# Side-chain replacements in a nanobody against a Bacillota thiamine-binding protein

The starting design was a nanobody (VHH) modelled against a largely helical face of a thiamine-binding protein domain-containing protein from Bacillota. All structures and shifts in binding described here were computed, not measured.

Target sequence: MTKINASIAVQVLPMTADKEDIIRIVDHVIAYIEASGVTYQVGAFESTLEGDYDKLMTVLKALPLVAAEITDIPVMLYTKINMVPNGEVLTIAQKTDKYL

Starting nanobody: QVQLVESGGGLVQPGGSLRLSCAASGFTISDYIMIWVRQAPGKGPEWIAYIFSKGQTIRDDSTKGRFTISRDNAKNTLYLQMTSLKPEDTALYYCARLKSPGNSSLYRGPGTQVTVSS

Here is the predicted structure of the unmutated complex.
Amino acid sequence: MTKINASIAVQVLPMTADKEDIIRIVDHVIAYIEASGVTYQVGAFESTLEGDYDKLMTVLKALPLVAAEITDIPVMLYTKINMVPNGEVLTIAQKTDKYL
Amino acid sequence: QVQLVESGGGLVQPGGSLRLSCAASGFTISDYIMIWVRQAPGKGPEWIAYIFSKGQTIRDDSTKGRFTISRDNAKNTLYLQMTSLKPEDTALYYCARLKSPGNSSLYRGPGTQVTVSS
Repeated sequence: MTKINASIAVQVLPMTADKEDIIRIVDHVIAYIEASGVTYQVGAFESTLEGDYDKLMTVLKALPLVAAEITDIPVMLYTKINMVPNGEVLTIAQKTDKYL
Repeated sequence: QVQLVESGGGLVQPGGSLRLSCAASGFTISDYIMIWVRQAPGKGPEWIAYIFSKGQTIRDDSTKGRFTISRDNAKNTLYLQMTSLKPEDTALYYCARLKSPGNSSLYRGPGTQVTVSS
């Protein structure tokens, strides 16, 4: 059973006003997150990922490079990290299921 | 036709080294993110090393720097150098490529077995 000791929020923000280009680049990054197999949820501002801290950090550091595969536009990566060294974080389901 | 064929696996003692190869055809590997993935029996796939089209690499922090991805663009071949092998590294190792931008599906090869055992 994978330990869920971390939860991170990630937003890849292409530095452009072109809405179609923003969607294209963000969708590519989300497809990568899905293919990586981590547990995730897409939100309106950011995506939430959860799982083992070391695995999440591997995914996190890839995200700007994933965007750079399909754009030369600068990207900003905003992230929040919640980590419990000797325990577990509240899961996405625990935070959200009662509101669905 | 996209094809990926891995080689170089086998039985190795703990502490040993192996170099895996992945021969690609039907596409140019330097145009894509290429990934080494391993899967042990009863476990999910684990992405362990990445090389990006422009040559940057990322390796999985949980392997403690023991695995290094590289490529030879002239031979259209991807490599995984594995050192200080441990029994928990026993798995099927395969290379993979995302099918297209925005698509989470992968092209992958059949894999090569690595077994680390006394």

Numbering runs sequentially along each chain and follows no antibody scheme.

The nanobody's CDR2 laid F52 against target A62, L65, V66 and E69, while binder S53 hydrogen-bonded to that same glutamate. In CDR3, P101 rested on target H28 and I70, and S104 on target A31, E34 and A35. The framework contributed too: its W47 and Y50 met target Y32, and its E46, D60 and D61 formed salt bridges with target lysines.

Each variant was made from the best design so far and compared with it.

## F52G/S53I/L98F

F52G/S53I/L98F was expected to reduce affinity sharply. No reliable pose emerged, so only the old contacts offer clues. Glycine removed the binder's F52 ring from a mostly hydrophobic patch, and isoleucine removed the hydroxyl that bonded to target E69. Binder L98 had only grazed target A35. The CDR2 changes are the likelier culprits, though their effects cannot be separated.

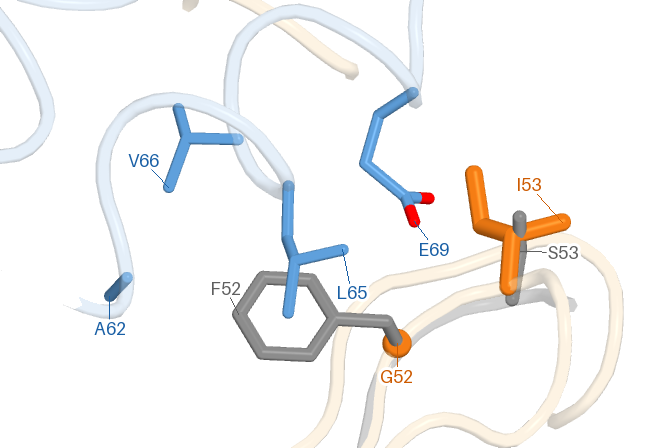
F52G and S53I, with the variant overlaid on the earlier pose, showing old side chains in gray, new ones in orange and target A62, L65, V66 and E69 in blue. The close-ups each come from a single predicted structure, whose polar contacts are dashed; only those that persist from model to model count as bonds in the text.

## S53Y

On its own, S53Y brought a large predicted loss of affinity. The serine had held target E69 through both backbone and side chain. A tyrosine ring may be too bulky for that arrangement, although the variant could not be placed with confidence.

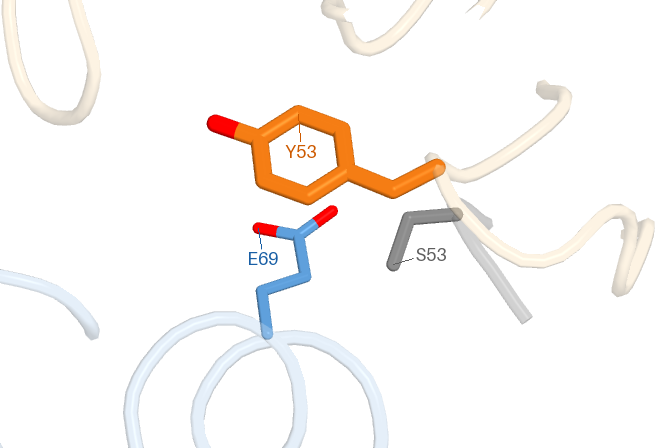
S53Y beside target E69.

## K54W/P101Y/S104R

Affinity was expected to fall steeply with K54W/P101Y/S104R. The binder gave up the lysine that paired with target D72, and two compact CDR3 residues lying against the target became large ones. Crowding is plausible, but the pose was uncertain and no single replacement can be blamed.

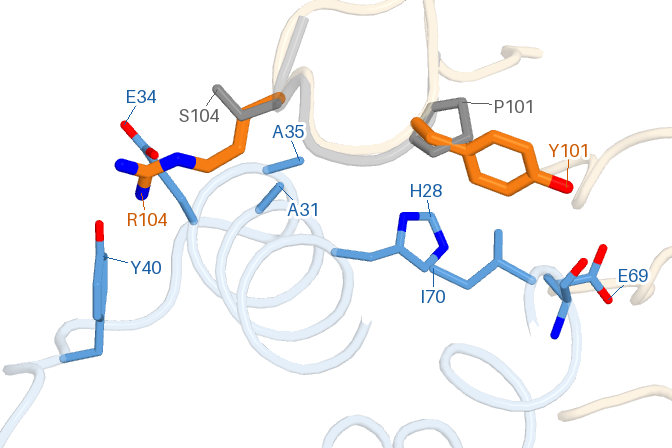
S104R and P101Y overlaid on the earlier pose, with target H28, A31, E34, A35, Y40, E69 and I70.

## S53G

S53G was expected to reduce affinity, and it yielded no dependable pose. Glycine cannot crowd anything, but it lacks a hydroxyl for target E69 and loosens the backbone. Taken with the tyrosine result, this suggests that serine offered a useful combination of small size and hydrogen bonding.

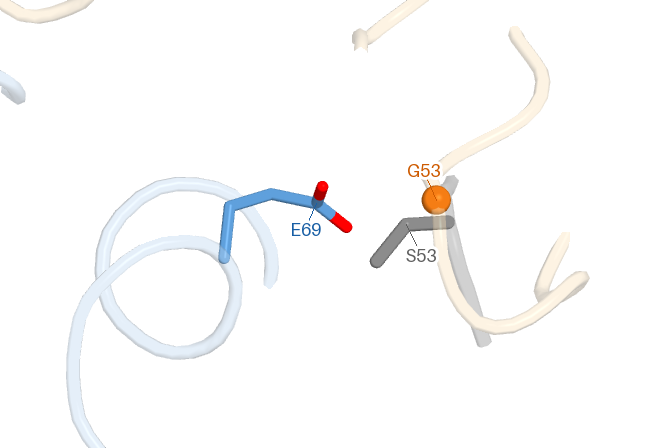
S53G next to target E69.

## Y32H

Y32H, in the binder's CDR1, was expected to enhance affinity and was carried forward. Both tyrosine and histidine only brushed target E69, so the contacts do not explain the gain. The salt bridge from binder K54 to target D72 disappeared, suggesting that it was dispensable.

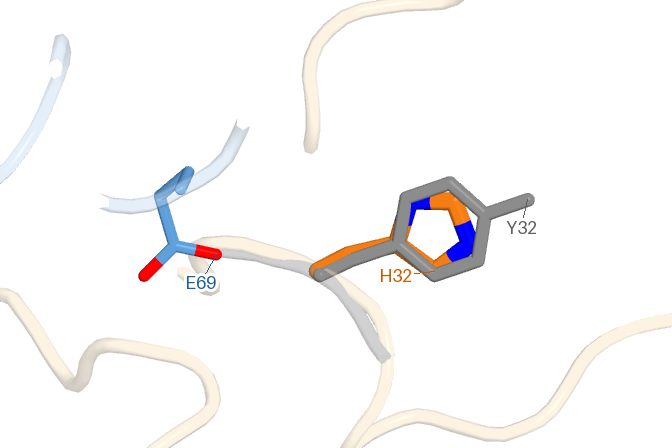
Binder Y32H near target E69.

## Q56D

Q56D left predicted affinity about the same and was not kept. Glutamine had rested on target L65, which the shorter aspartate hardly reached, and binder Y50 lost its packing against target T58. Neither contact appears to have been decisive.

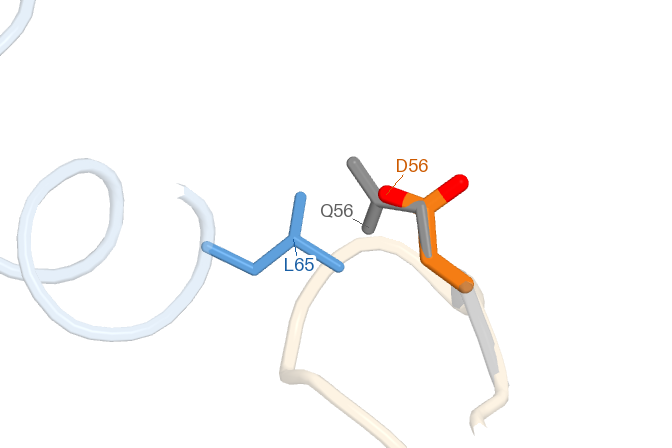
Q56D alongside target L65.

## P101S

A large drop in affinity was predicted for P101S. Proline had packed against target I70, whereas serine merely skimmed target A31. Farther away, binder E46 lost its packing and salt bridge with target K55, and binder D60 stopped packing on that lysine. Proline's rigid ring may have shaped CDR3 in a way that helped seat the whole nanobody.

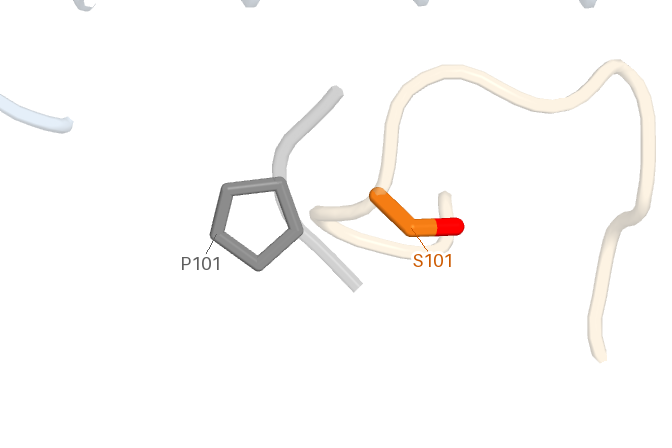
P101S, with the earlier binder superimposed on the new pose.

## I33L/I58V/S105E

Together, I33L/I58V/S105E were expected to enhance affinity, and all three joined the best design so far. Binder L33 lost isoleucine's contact with target V66 but stayed against target E69 and added a backbone hydrogen bond to it. The smaller V58 kept target K61 while releasing target A62 and L65, and binder R59 gained a backbone hydrogen bond to that lysine.

Binder position 105 made no lasting contact before or after. The new backbone bonds may have outweighed the lost packing, but the credit belongs to the group.

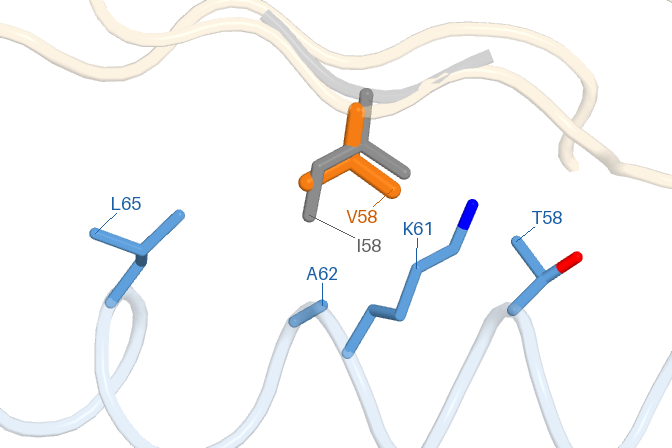
I58V with target T58, K61, A62 and L65.

## S104I

S104I was expected to reduce affinity greatly. Isoleucine still met target A31 and E34 but no longer A35, and binder S62 lost its hydrogen bond to target K55. Alanines on a helix allow a close approach, which a bulkier, branched side chain may have prevented.

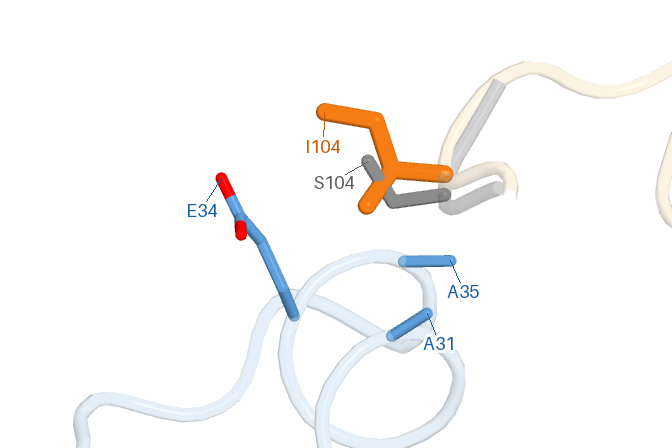
S104I against target A31, E34 and A35.

## K54N/Q56R/S104R

Predicted affinity was much lower for K54N/Q56R/S104R, which had no trustworthy pose. Beforehand, binder K54 had hydrogen-bonded to the backbone of target A68, and binder Q56 had leaned on target L65. Arginine at 104 could have disturbed the close fit against target A31, E34 and A35, though it was not tried alone.

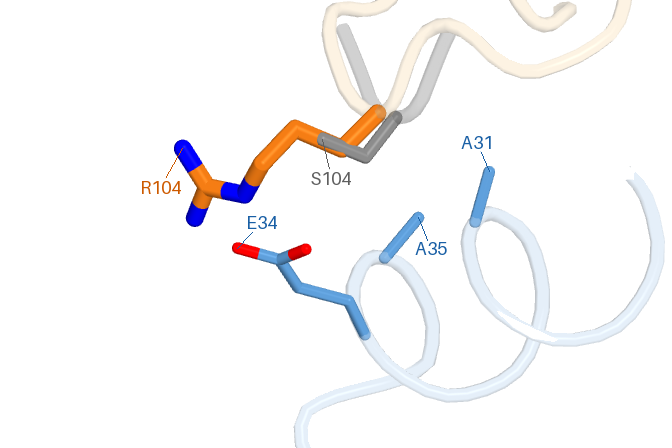
S104R facing target A31, E34 and A35.

## G102L

G102L was expected to weaken binding severely. Leucine packed against target D27 and H28, but glycine's backbone hydrogen bond to that histidine was lost, with binder P101 making one instead. Binder L33 also stopped packing on target E69. The loop probably had to shift to fit a side chain, at a cost the new contacts did not repay.

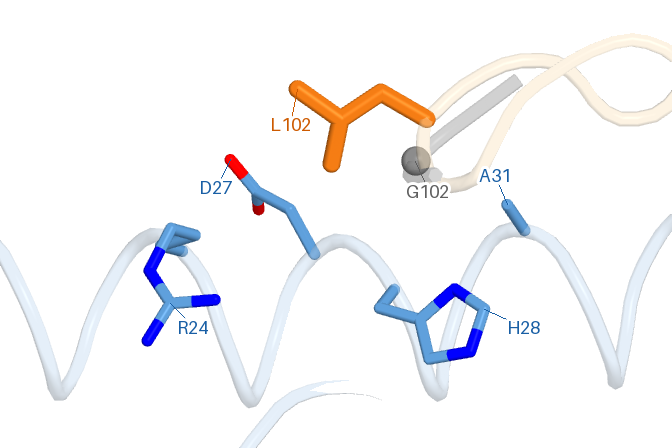
G102L among target R24, D27, H28 and A31.

## L33M

With L33M, affinity was expected to rise, making this the best design so far. Methionine preserved both the packing and the backbone hydrogen bond with target E69, while binder Y50 exchanged its packing on target T58 for A62. A flexible, unbranched chain may have let the neighbors settle better, but its own contacts show no clear cause.

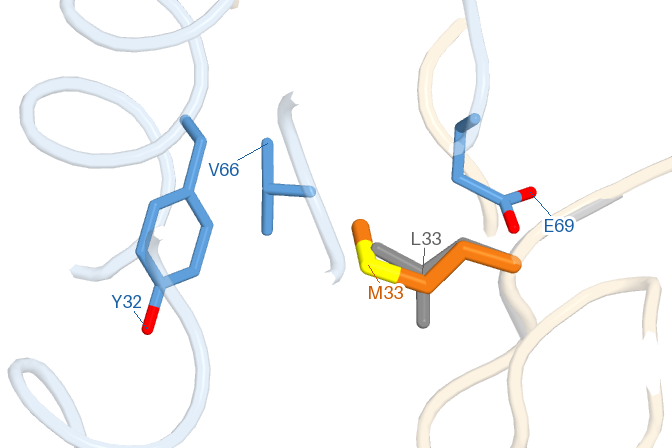
L33M with target Y32, V66 and E69.

## M33Y/V58Y/L98Y

The triple replacement M33Y/V58Y/L98Y was expected to reduce affinity heavily. Binder M33 had sat against target E69 and V58 against target K61, while L98 lightly touched target H28 and A35. Three added rings may have overfilled the interface, though there was no convincing pose to confirm it.

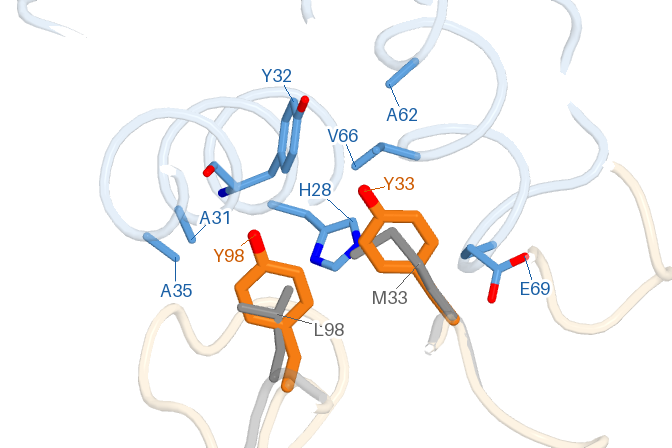
L98Y and M33Y overlaid on the earlier pose, with target H28, A31, Y32, A35, A62, V66 and E69.

## M33W/K54L/L106I

M33W/K54L/L106I caused a major fall in predicted affinity and left the pose unresolved. Binder K54 and L106 had made only glancing contacts by this stage. Suspicion therefore falls on the bulky tryptophan beside target E69, but its effect was not isolated.

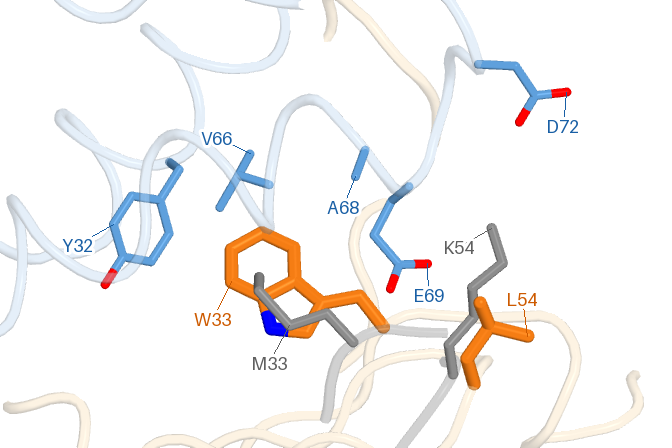
M33W and K54L with target Y32, V66, A68, E69 and D72.

## M33R

M33R was expected to reduce affinity by a wide margin. Arginine formed a salt bridge with target E69, and binder V58 regained target A62. However, position 33 lost its backbone hydrogen bond, binder S53 lost both bonds to the glutamate, and binder F52 came off target A62. The new charge pair apparently displaced a more valuable network.

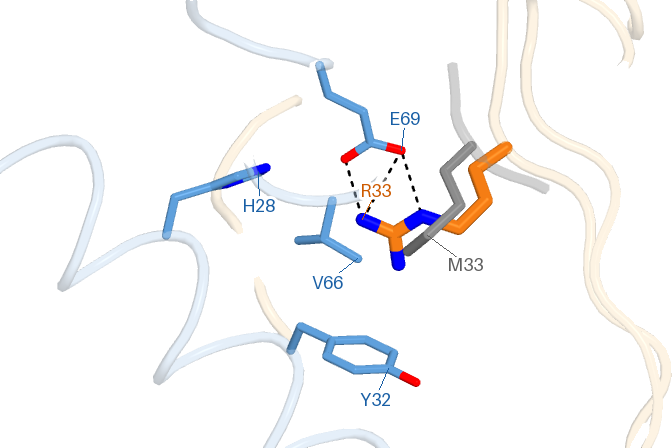
M33R near target H28, Y32, V66 and E69.

## N103M

Little change in affinity was expected from N103M, and it was not retained. Asparagine and methionine each barely reached target A31, so the extra hydrophobic surface probably had little to cover.

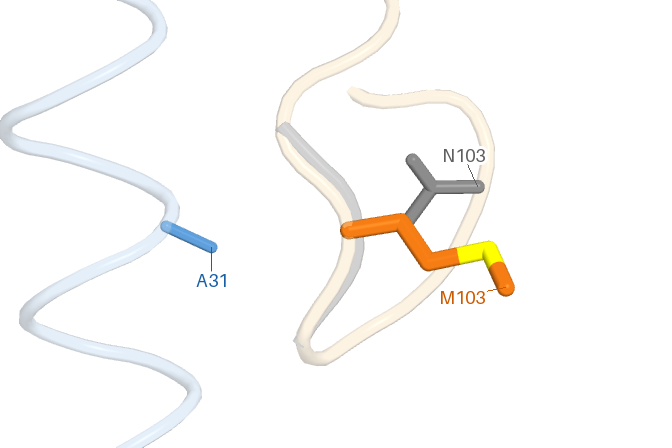
N103M beside target A31.

## S53K/P101R/S104T

S53K/P101R/S104T was expected to lower affinity substantially. Binder K53 still hydrogen-bonded to target E69, although its side chain now bonded to the backbone. Binder R101 packed against target H28 and I70 but brought positive charge close to target R24. Binder T104 lost target A35, as isoleucine had, and binder M33 no longer packed on target E69. Repulsion and a poorer fit could both have contributed.

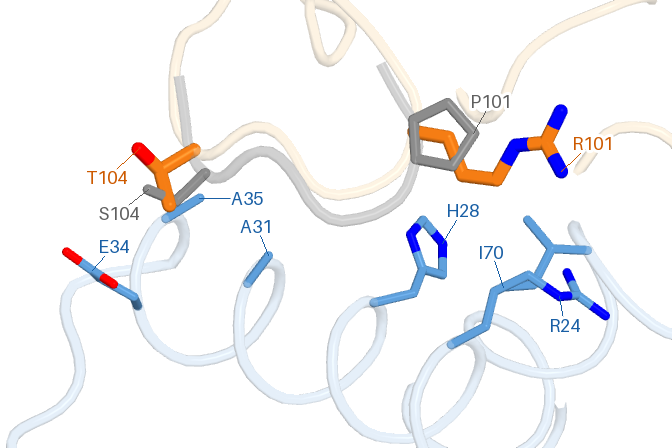
S104T and P101R with target R24, H28, A31, E34, A35 and I70.

## Y32H/I33M/I58V/S105E

The best design overall differed from the start by Y32H/I33M/I58V/S105E. It had a confidently modelled interface and was expected to bind far more strongly than the starting nanobody.

Final nanobody: QVQLVESGGGLVQPGGSLRLSCAASGFTISDHMMIWVRQAPGKGPEWIAYIFSKGQTVRDDSTKGRFTISRDNAKNTLYLQMTSLKPEDTALYYCARLKSPGNSELYRGPGTQVTVSS

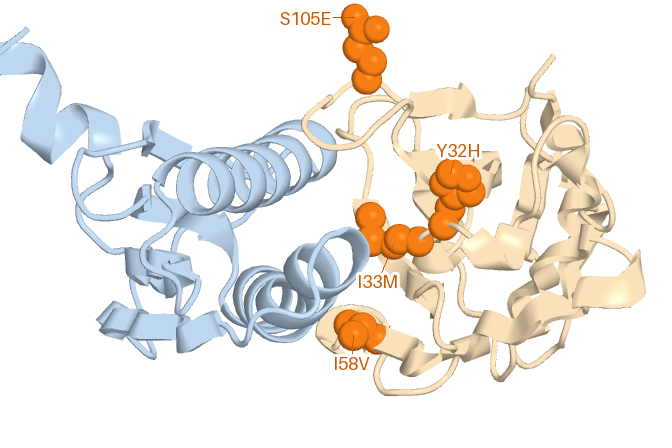
The whole final complex, with the target in pale blue, the binder in pale orange and side chains that differ from the start as orange spheres.

## What this target wants from a binder

The predictions favored holding target E69 with hydrogen bonds and packing, using serine at binder position 53 and an uncharged, nonaromatic chain at 33, preferably methionine. In CDR3 they favored compact residues: P101 against target I70, G102 bonding to target H28, and S104 close to target A31 and A35.

The favored design also kept its aromatic W47, Y50 and F52 on the target's helices, and its acidic E46, D60 and D61 opposite target K55 and K61. None was replaced alone, so their importance is inferred mainly from contacts. Binder positions 56 and 103 each tolerated the one replacement tried.

The predictions argued against enlarging binder residues 53, 102 or 104, stripping the side chain from 53, giving up proline at 101, or placing arginine at 33. Aromatic rings at 33 also looked unfavorable, though only in combined variants. Added packing or a new salt bridge did not pay when it disrupted the hydrogen bonds already in place.